The target is the NEAT domain of hemin/hemoglobin-binding protein 1 from Listeria monocytogenes serovar 1/2a.

Target sequence: LKDGTYSVDYTVIQGDSDSASMANDYFDKPATVTVNGGKSTVSLQVNHSKWITGLWVEGNAVSVTSKNASSDTRKVSFPVSTLSNPVNAKIKVDIDDDDLNYHHEYQIKLRFDEGSAKAL

Starting antibody Fv: VH: QVQLQESGPGLVKPSQTLSLTCSFSGFSLTDETTGVGWIRQPSGKGLEWLAHIYYDGNTAYNPSLKSRLTISKDTSKNQVSLKITSVTAADTAVYFCAREVIIRRTLDSWGQGTLVTVSS VL: DIQMTQSTSSLSASVGDRVTITCRASQSIINDLNWYQQKPGKAVKLLIYWASKLQSGVPSRFSGSGSGTDYTLTISSLQQEDFATYFCQQYRNSPWTFGQGTKLEIK

Here is the predicted structure of the unmutated complex.
Amino acid sequence: LKDGTYSVDYTVIQGDSDSASMANDYFDKPATVTVNGGKSTVSLQVNHSKWITGLWVEGNAVSVTSKNASSDTRKVSFPVSTLSNPVNAKIKVDIDDDDLNYHHEYQIKLRFDEGSAKAL
Amino acid sequence: QVQLQESGPGLVKPSQTLSLTCSFSGFSLTDETTGVGWIRQPSGKGLEWLAHIYYDGNTAYNPSLKSRLTISKDTSKNQVSLKITSVTAADTAVYFCAREVIIRRTLDSWGQGTLVTVSS
Amino acid sequence: DIQMTQSTSSLSASVGDRVTITCRASQSIINDLNWYQQKPGKAVKLLIYWASKLQSGVPSRFSGSGSGTDYTLTISSLQQEDFATYFCQQYRNSPWTFGQGTKLEIK
């Protein structure tokens, strides 16, 4: 893709297969991808923000660019090394509602549909 | 194929302990993404959530009934049990067990239910 | 406890009709709402989760919408097999609570 800002569809898949991860539901679609000097930066929104206590892409914690408590969402931004192959990621899910003590990290990949890119 | 089936005594006298068993197949409580719960429905009335148990043995109980409920599991037998102490006519209901998908908080597979009548 | 209210307990409709069933929460639940279908003698079936997501294997004529405290289940063209009782359920706070149900009957 040449320099610019794009709307790009994506799927969150399991770390060890091409099947969709259950964590895919936490990620709102599409993503925004900004290309500058051949470097791609992704911005996207996560729902159930209070449960998503960590997100790492290619080993680096994502930047939180905004939060909205009334919709329980947040926007994150992170660089990616490629849009043409799945990108390794990890998500931490903590659900501490009353008696439930669920704490789990999911190994996932972000699979972008580069053919879906629409200039913004 | 996920299947759950409840079994219980059919008839219980007031003040006794009601014991129920959920036998399931097609999944295991070694799966860190699932739990098993109990829901009941008095005749002609709505559904009432009772309790859940998770892969790690953590439990969640409806606070209004917590003092009378005990949920337990036998992971090797794919069974979950519920006990309700000191039953009254108000405990007469159809009792269901169901699989929870934890990160979606859904009851995505249910048994057909078993009727328990509390009567002298 | 969050109380879930389905103000219509029974609804009559004909095959082919568009049907809407409503559910109101006593406080905002931020789309943490599921819809279930119950038929006599059969296992309860999950239809919709997170207010608007269609469960795998559920026909596309079912849809969910709403926000805050007010949610709806819509059946776009009613089929004979859709005559059942429908329950909403919130999972925003423990305890999980269900609406009292709306029975959909043949007209």

All structures here are computed, and every effect on binding is a prediction drawn from them that no experiment has checked.

## Mutant 1: L:Trp50Thr

L:Trp50Thr, in CDR-L2, ranks about level with the starting design. (H: and L: mark the heavy and light chains, each numbered sequentially; target residues have no prefix.) The tryptophan lies against Asn47 and His48, whereas the much smaller threonine only grazes His48. Elsewhere, H:Thr33 meets Tyr106 and L:Lys53 hydrogen-bonds to the backbone of Asp25, which may offset the lost packing. The starting design remains the running best.

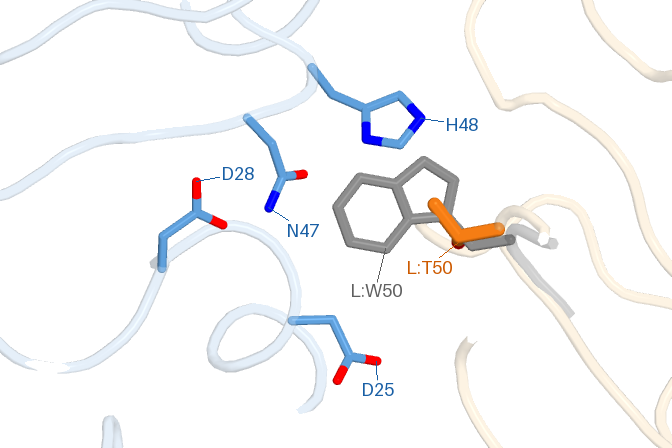
L:Trp50Thr, with the old side chain in gray, the new one in orange, and target residues Asp25, Asp28, Asn47 and His48 in blue. Throughout, dashed lines are the polar contacts of just the one model drawn; the description keeps to bonds found in a majority of the models.

## Mutant 2: L:Trp50Ser

With L:Trp50Ser, the modelled interaction is again essentially unchanged. Serine keeps only a marginal contact with His48, and the same H:Thr33 and L:Lys53 contacts appear. Since both small polar residues can stand in for it, the large indole ring seems dispensable in this setting. Neither replacement is carried forward.

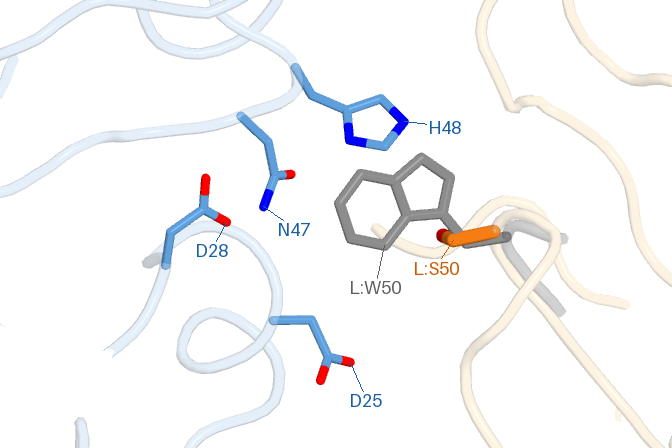
L:Trp50Ser beside target residues Asp25, Asp28, Asn47 and His48.

## Mutant 3: H:Ile103Tyr

H:Ile103Tyr, in CDR-H3, makes the modelled interaction much stronger. Isoleucine sits among Met22, Tyr26, Tyr102 and Tyr106, with its backbone hydrogen-bonded to Tyr26. Tyrosine keeps that bond but packs only against Met22 and Tyr102, so its own contacts do not explain the gain.

Around it, H:Ile102 and H:Arg105 now reach Leu100, and L:Lys53 bonds to the Asp25 backbone. Meanwhile, the H:Glu32 backbone bond and H:Tyr55 packing at Tyr102 disappear, as does the H:Lys66 salt bridge to Asp99. One possible reading is that CDR-H3 settles better against Leu100. This mutant becomes the running best.

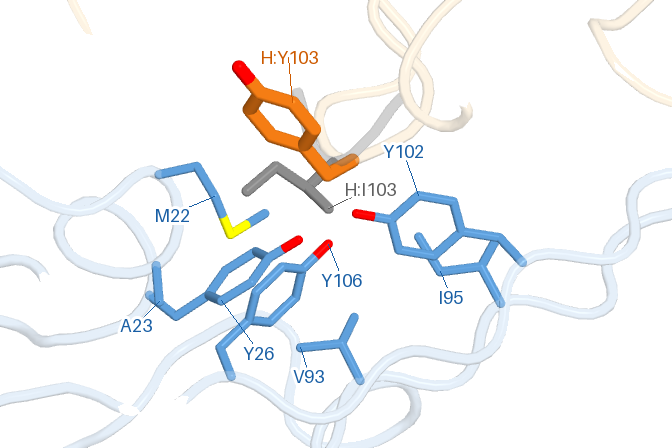
H:Ile103Tyr among target residues including Met22, Tyr26, Tyr102 and Tyr106.

## Mutant 4: H:Tyr103Lys/L:Lys53His

The pair H:Tyr103Lys/L:Lys53His ranks far lower than the running best and is dropped. H:Lys103 retains the backbone bond to Tyr26 and lies against Met22, Tyr26 and Tyr106, but leaves Tyr102. In CDR-L2, L:His53 loses the bond to the Asp25 backbone. H:Tyr55 gains contacts with Tyr102 and His104, while H:Ile102 leaves Leu100 and the L:Asp32 salt bridge to Lys50 breaks. Placing a charge among methionine and aromatic side chains probably carries a desolvation cost, though the two mutations are not tested separately.

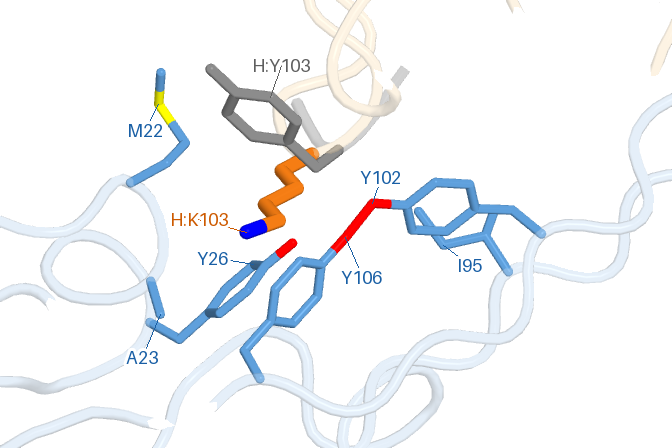
H:Tyr103Lys with target residues including Met22, Tyr26, Tyr102 and Tyr106.

## Mutant 5: H:Ala60His/H:Tyr103Phe

Combining H:Ala60His/H:Tyr103Phe leaves the ranking about where it was. In CDR-H2, alanine only brushes Asp99, whereas histidine rests against Asp98 and hydrogen-bonds to it. H:Phe103 keeps the tyrosine's contacts and adds packing with Ala23, Tyr26 and Tyr106. H:Glu32 and H:Tyr55 also gain contacts, while L:Lys53 loses its bond to Asp25. The tyrosine hydroxyl looks unnecessary, unless the histidine is masking its loss. The wider contact brings no predicted benefit, so the running best stands.

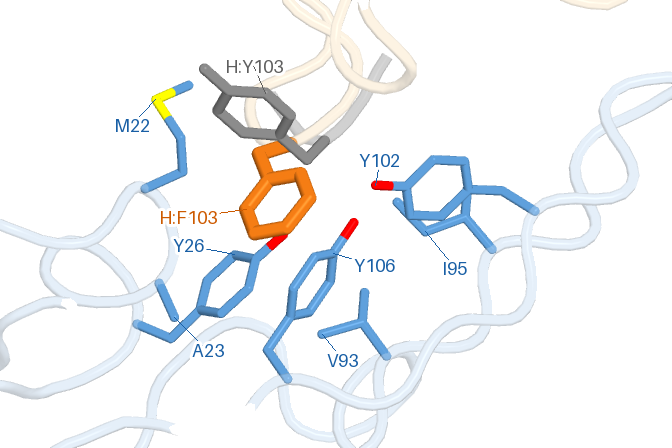
H:Tyr103Phe with target residues including Met22, Ala23, Tyr26, Tyr102 and Tyr106.

## Mutant 6: H:Thr59Tyr

H:Thr59Tyr, in CDR-H2, makes no appreciable difference to the modelled interaction. Both residues only skim Asp99, and elsewhere H:Glu32 stops packing against His104. This position appears too peripheral for a larger side chain to be useful, and threonine stays.

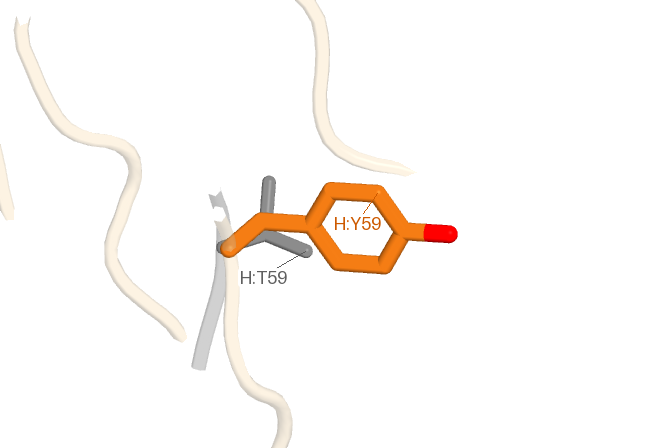
H:Thr59Tyr, with no target residue near enough to be drawn.

## Mutant 7: H:Glu32Asn/H:Tyr103Leu

The modelled interaction gets stronger with H:Glu32Asn/H:Tyr103Leu. In CDR-H1, glutamate merely rests against His104. The shorter, neutral asparagine also hydrogen-bonds to it, and its backbone bonds to Tyr102. H:Tyr55 regains its packing against Tyr102 as well.

H:Leu103 reproduces the tyrosine's contacts with Met22, Tyr102 and Tyr26, so they do not require an aromatic ring. The new hydrogen bonds are a plausible source of the gain, but a better fit of leucine could also contribute. Both mutations enter the running best.

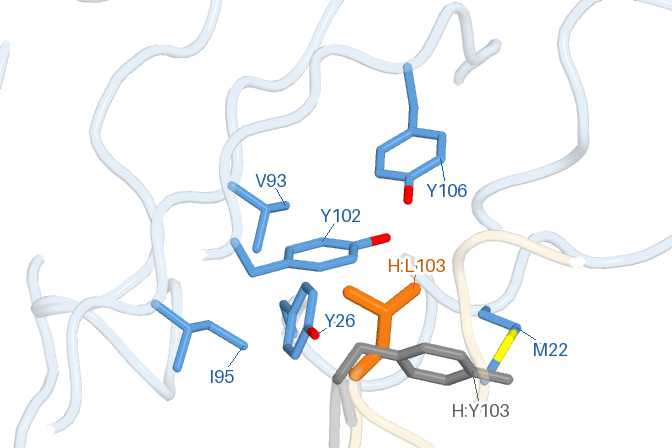
H:Tyr103Leu amid target residues Met22, Tyr26, Val93, Ile95, Tyr102 and Tyr106.

## Mutant 8: H:Tyr54Phe/H:Tyr55Met

H:Tyr54Phe/H:Tyr55Met, at neighboring CDR-H2 positions, weakens the modelled interaction. H:Phe54 still lies against Leu100, but H:Met55 finds no stable partner, where tyrosine packs against Tyr102 and hydrogen-bonds to His104. The light chain also loses the contacts of L:Asp32 with Lys50 and L:Tyr49 with Asp25, and gains at Asn101, Asp99 and Met22 do not compensate. Losing the ring and hydroxyl of H:Tyr55 is the likelier cause, although the pair does not isolate it. Both tyrosines are retained.

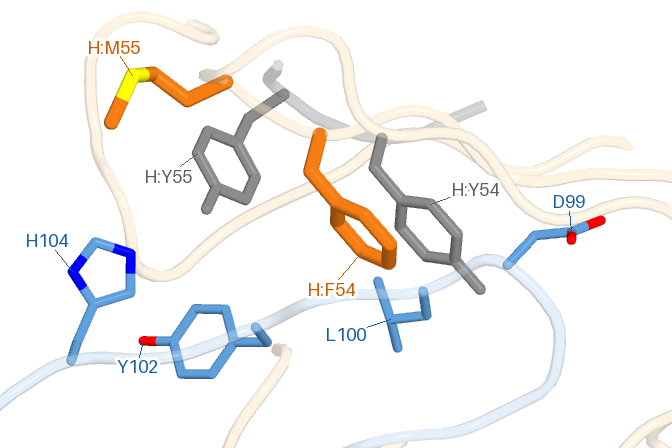
H:Tyr54Phe/H:Tyr55Met facing target residues Asp99, Leu100, Tyr102 and His104.

## Mutant 9: H:Asn32Asp

H:Asn32Asp ranks alongside the running best without replacing it. Aspartate has nearly the shape of asparagine and preserves the hydrogen bonds to Tyr102 and His104, though not the packing against His104. H:Val101 picks up Met22 and H:Leu103 reaches Val93 and Tyr106, while the L:Asp32 salt bridge is lost. A negative charge therefore seems acceptable here, at least on a short side chain.

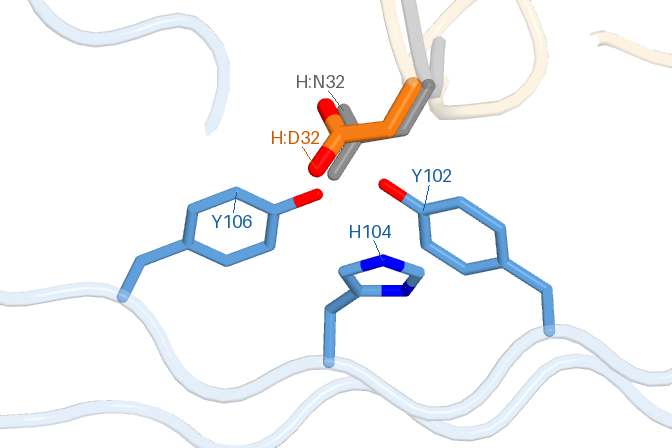
H:Asn32Asp next to target residues Tyr102, His104 and Tyr106.

## Mutant 10: L:Asp32Asn

In CDR-L1, L:Asp32Asn has little effect on the ranking. Removing the charge ends the salt bridge with Lys50, and asparagine makes no lasting contact of its own. Hydrogen bonds from the H:Asn32 backbone to Tyr102 and from L:Trp50 to His48 also go, while packing grows at Met22 and Asp72. The bridge may be worth little, as is common when water competes for both charges. The running best is unchanged.

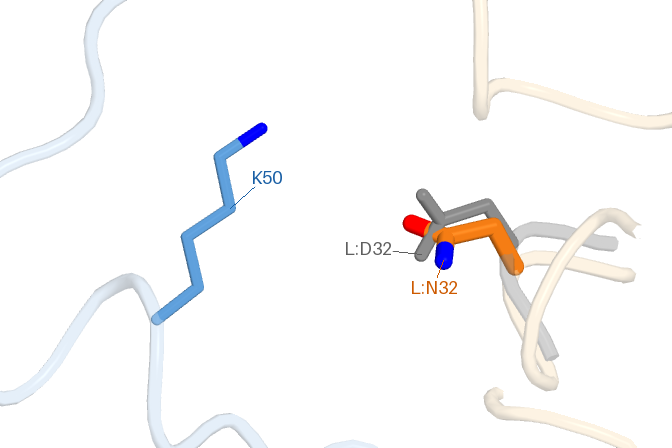
L:Asp32Asn and the target's Lys50.

## Mutant 11: H:Asn58Gln

H:Asn58Gln, in CDR-H2, ranks higher than the running best. Asparagine makes only glancing contact with Asp99 and Asn101, while glutamine, longer by one methylene, hydrogen-bonds to the Asn101 backbone. H:Leu103 also gains packing against Tyr106, and L:Ser94 against Asp98. Asparagine makes the same bond in the starting design and in mutant 8, so the extra length probably just makes it easier to reach. The mutation is carried forward into the new running best.

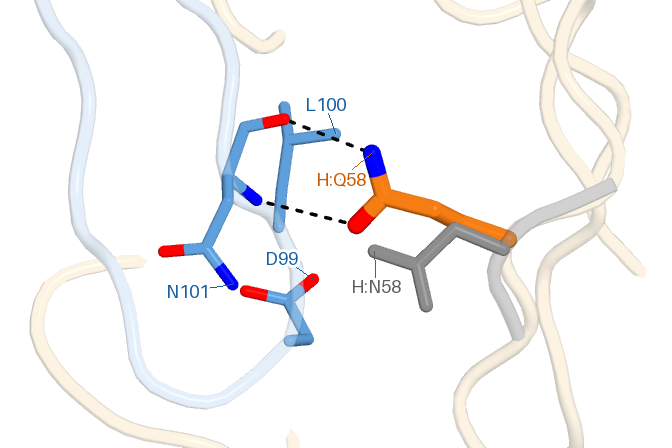
H:Asn58Gln alongside target residues Asp99, Leu100 and Asn101.

## Mutant 12: L:Lys53Tyr

With L:Lys53Tyr, the modelled interaction gets slightly weaker. Tyrosine keeps the bond to the Asp25 backbone, packs against that residue and adds a hydrogen bond to Asn47, so the local contacts do not account for the dip. The cost may lie farther away, where H:Ile102 and H:Arg105 both leave Leu100 and L:Asp32 parts from Lys50. Lysine stays.

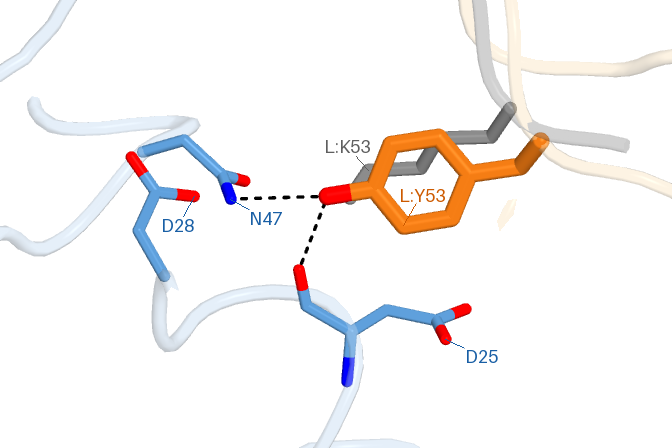
L:Lys53Tyr near target residues Asp25, Asp28 and Asn47.

## Mutant 13: L:Ile30Lys

L:Ile30Lys, in CDR-L1, roughly ties with the running best. Isoleucine lies against Ser71 and Asp72, whereas lysine holds no steady contact despite the nearby acid. L:Trp50 gains packing with Asp25 and Tyr26, and L:Lys53 swaps its bond to the Asp25 backbone for a salt bridge. The contacts of H:Ile102 with Leu100 and L:Asp32 with Lys50 are lost. The isoleucine's packing appears replaceable, but the mutation is not adopted.

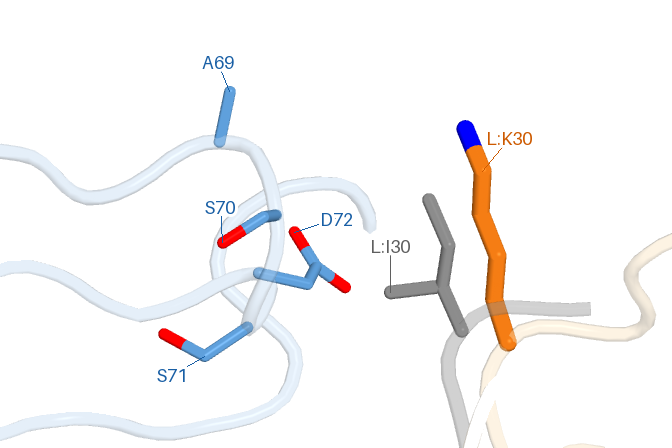
L:Ile30Lys by target residues Ala69, Ser70, Ser71 and Asp72.

## Mutant 14: H:Ile102Met/H:Arg105Asn

H:Ile102Met/H:Arg105Asn, both in CDR-H3, leaves the modelled interaction much weaker. Arginine packs against Trp51 and Leu100 and forms salt bridges with Asp97 and Asp99; the short, neutral asparagine scarcely reaches Tyr26 and Trp51. Methionine keeps the isoleucine's packing with Tyr102, trades Leu100 for His104 and adds a backbone bond to Tyr102.

The whole binder also shifts, with H:Asn32 moving to Tyr106 and H:Tyr54 from Leu100 to Tyr102. This suggests that arginine anchors the pose at the acidic loop, though methionine may share the blame. Neither mutation is kept.

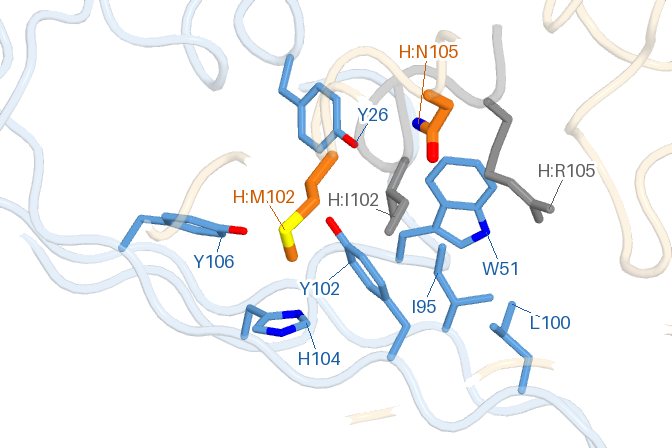
H:Ile102Met/H:Arg105Asn with target residues including Tyr26, Trp51, Leu100, Tyr102 and His104.

## Mutant 15: H:Asn32His

The ranking holds steady with H:Asn32His. Histidine retains the backbone bond to Tyr102, packs against Tyr102, His104 and Tyr106, and hydrogen-bonds to Tyr106 instead of His104. Elsewhere, new contacts form at Asp99, while some packing is lost at Leu100, Ser71 and Asp98. The position seems to accept several polar side chains, and the running best keeps asparagine.

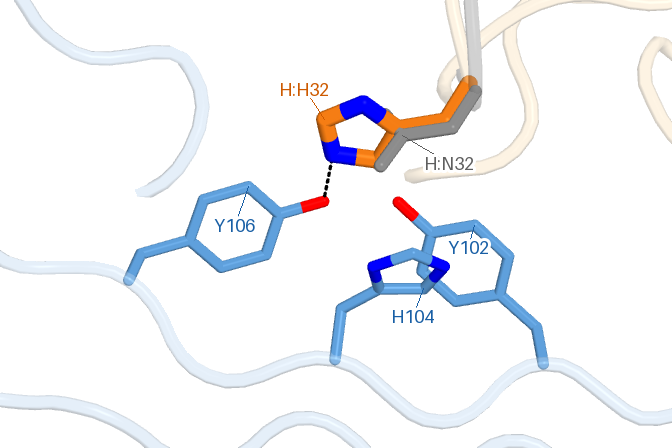
H:Asn32His beside target residues Tyr102, His104 and Tyr106.

## Mutant 16: L:Tyr91Phe

L:Tyr91Phe, in CDR-L3, gives a modelled interaction of about the same strength. Tyrosine only brushes His48, Trp51 and Asp97, while phenylalanine settles against Trp51. L:Asp32 and L:Trp50 gain contacts too, but the heavy chain loses the H:Asn32 bond to His104, the H:Ile102 packing with Leu100 and the H:Arg105 bridge to Asp99. These changes may cancel, and tyrosine remains.

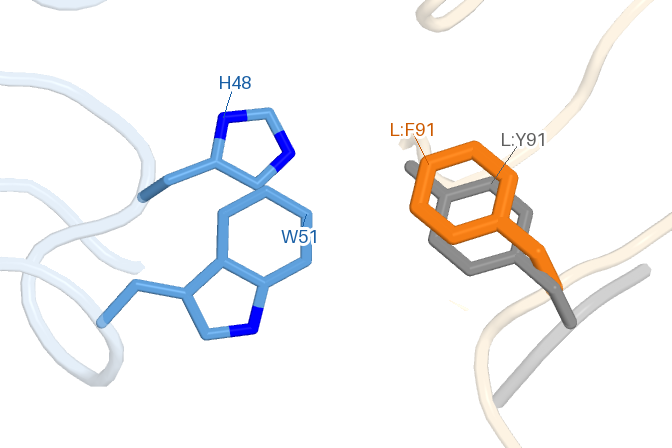
L:Tyr91Phe with target residues His48 and Trp51.

## Mutant 17: L:Arg92Tyr

L:Arg92Tyr, also in CDR-L3, ranks on a par with the running best. Arginine puts a positive charge near Lys50, and tyrosine removes it while hardly touching the lysine. L:Ser94 gains a hydrogen bond to Asp99, but H:Asn32 loses its bond to His104, H:Ile102 leaves Leu100 and H:Leu103 leaves Tyr106. The repulsion may be mild, or these losses may offset its relief. The mutation is not taken up.

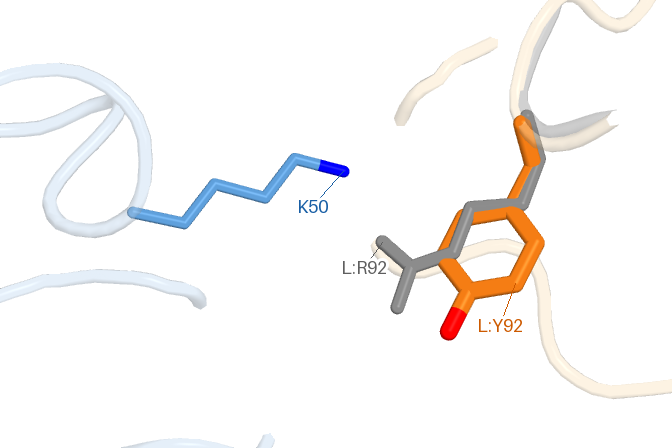
L:Arg92Tyr and the target's Lys50.

## The overall best and what the target wants

The overall best is mutant 11, which carries H:Glu32Asn/H:Asn58Gln/H:Ile103Leu relative to the start. It ranks far higher than the starting design, and its interface is predicted with confidence.

Final sequence: VH: QVQLQESGPGLVKPSQTLSLTCSFSGFSLTDNTTGVGWIRQPSGKGLEWLAHIYYDGQTAYNPSLKSRLTISKDTSKNQVSLKITSVTAADTAVYFCAREVILRRTLDSWGQGTLVTVSS VL: DIQMTQSTSSLSASVGDRVTITCRASQSIINDLNWYQQKPGKAVKLLIYWASKLQSGVPSRFSGSGSGTDYTLTISSLQQEDFATYFCQQYRNSPWTFGQGTKLEIK

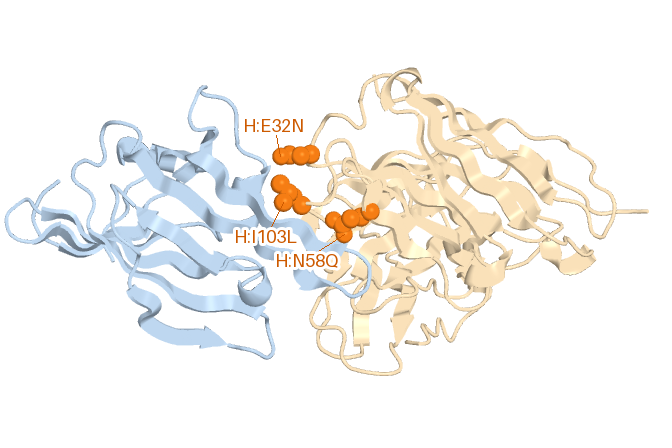
The final complex, with the target in pale blue, the binder in pale orange and the side chains that differ from the start as orange spheres.

The predictions favor an interface carried mainly by the heavy chain. At H:103 they favor a sizeable uncharged side chain, such as leucine, tyrosine or phenylalanine, against Met22 and Tyr102, with the backbone bonded to Tyr26. Shape seems to matter too, since isoleucine ranks far below tyrosine. Beside it, they favor keeping hydrophobic H:Ile102 and the long, positive H:Arg105, which spans Trp51, Leu100 and the acidic Asp97 and Asp99.

Along the target strand from Leu100 to Tyr106, the preferred set is asparagine, aspartate or histidine at H:32, tyrosines at H:54 and H:55, and glutamine at H:58 to reach the Asn101 backbone. The light chain is more permissive: the substitutions at L:30, L:32, L:50, L:91 and L:92 change little, and tyrosine at L:53 costs slightly.

The changes to avoid, each inferred from a double mutant, are a positive charge at H:103, a short neutral residue at H:105 and loss of the tyrosine at H:55. Extra contacts at one residue often come with losses elsewhere, so they are no guarantee of stronger predicted binding.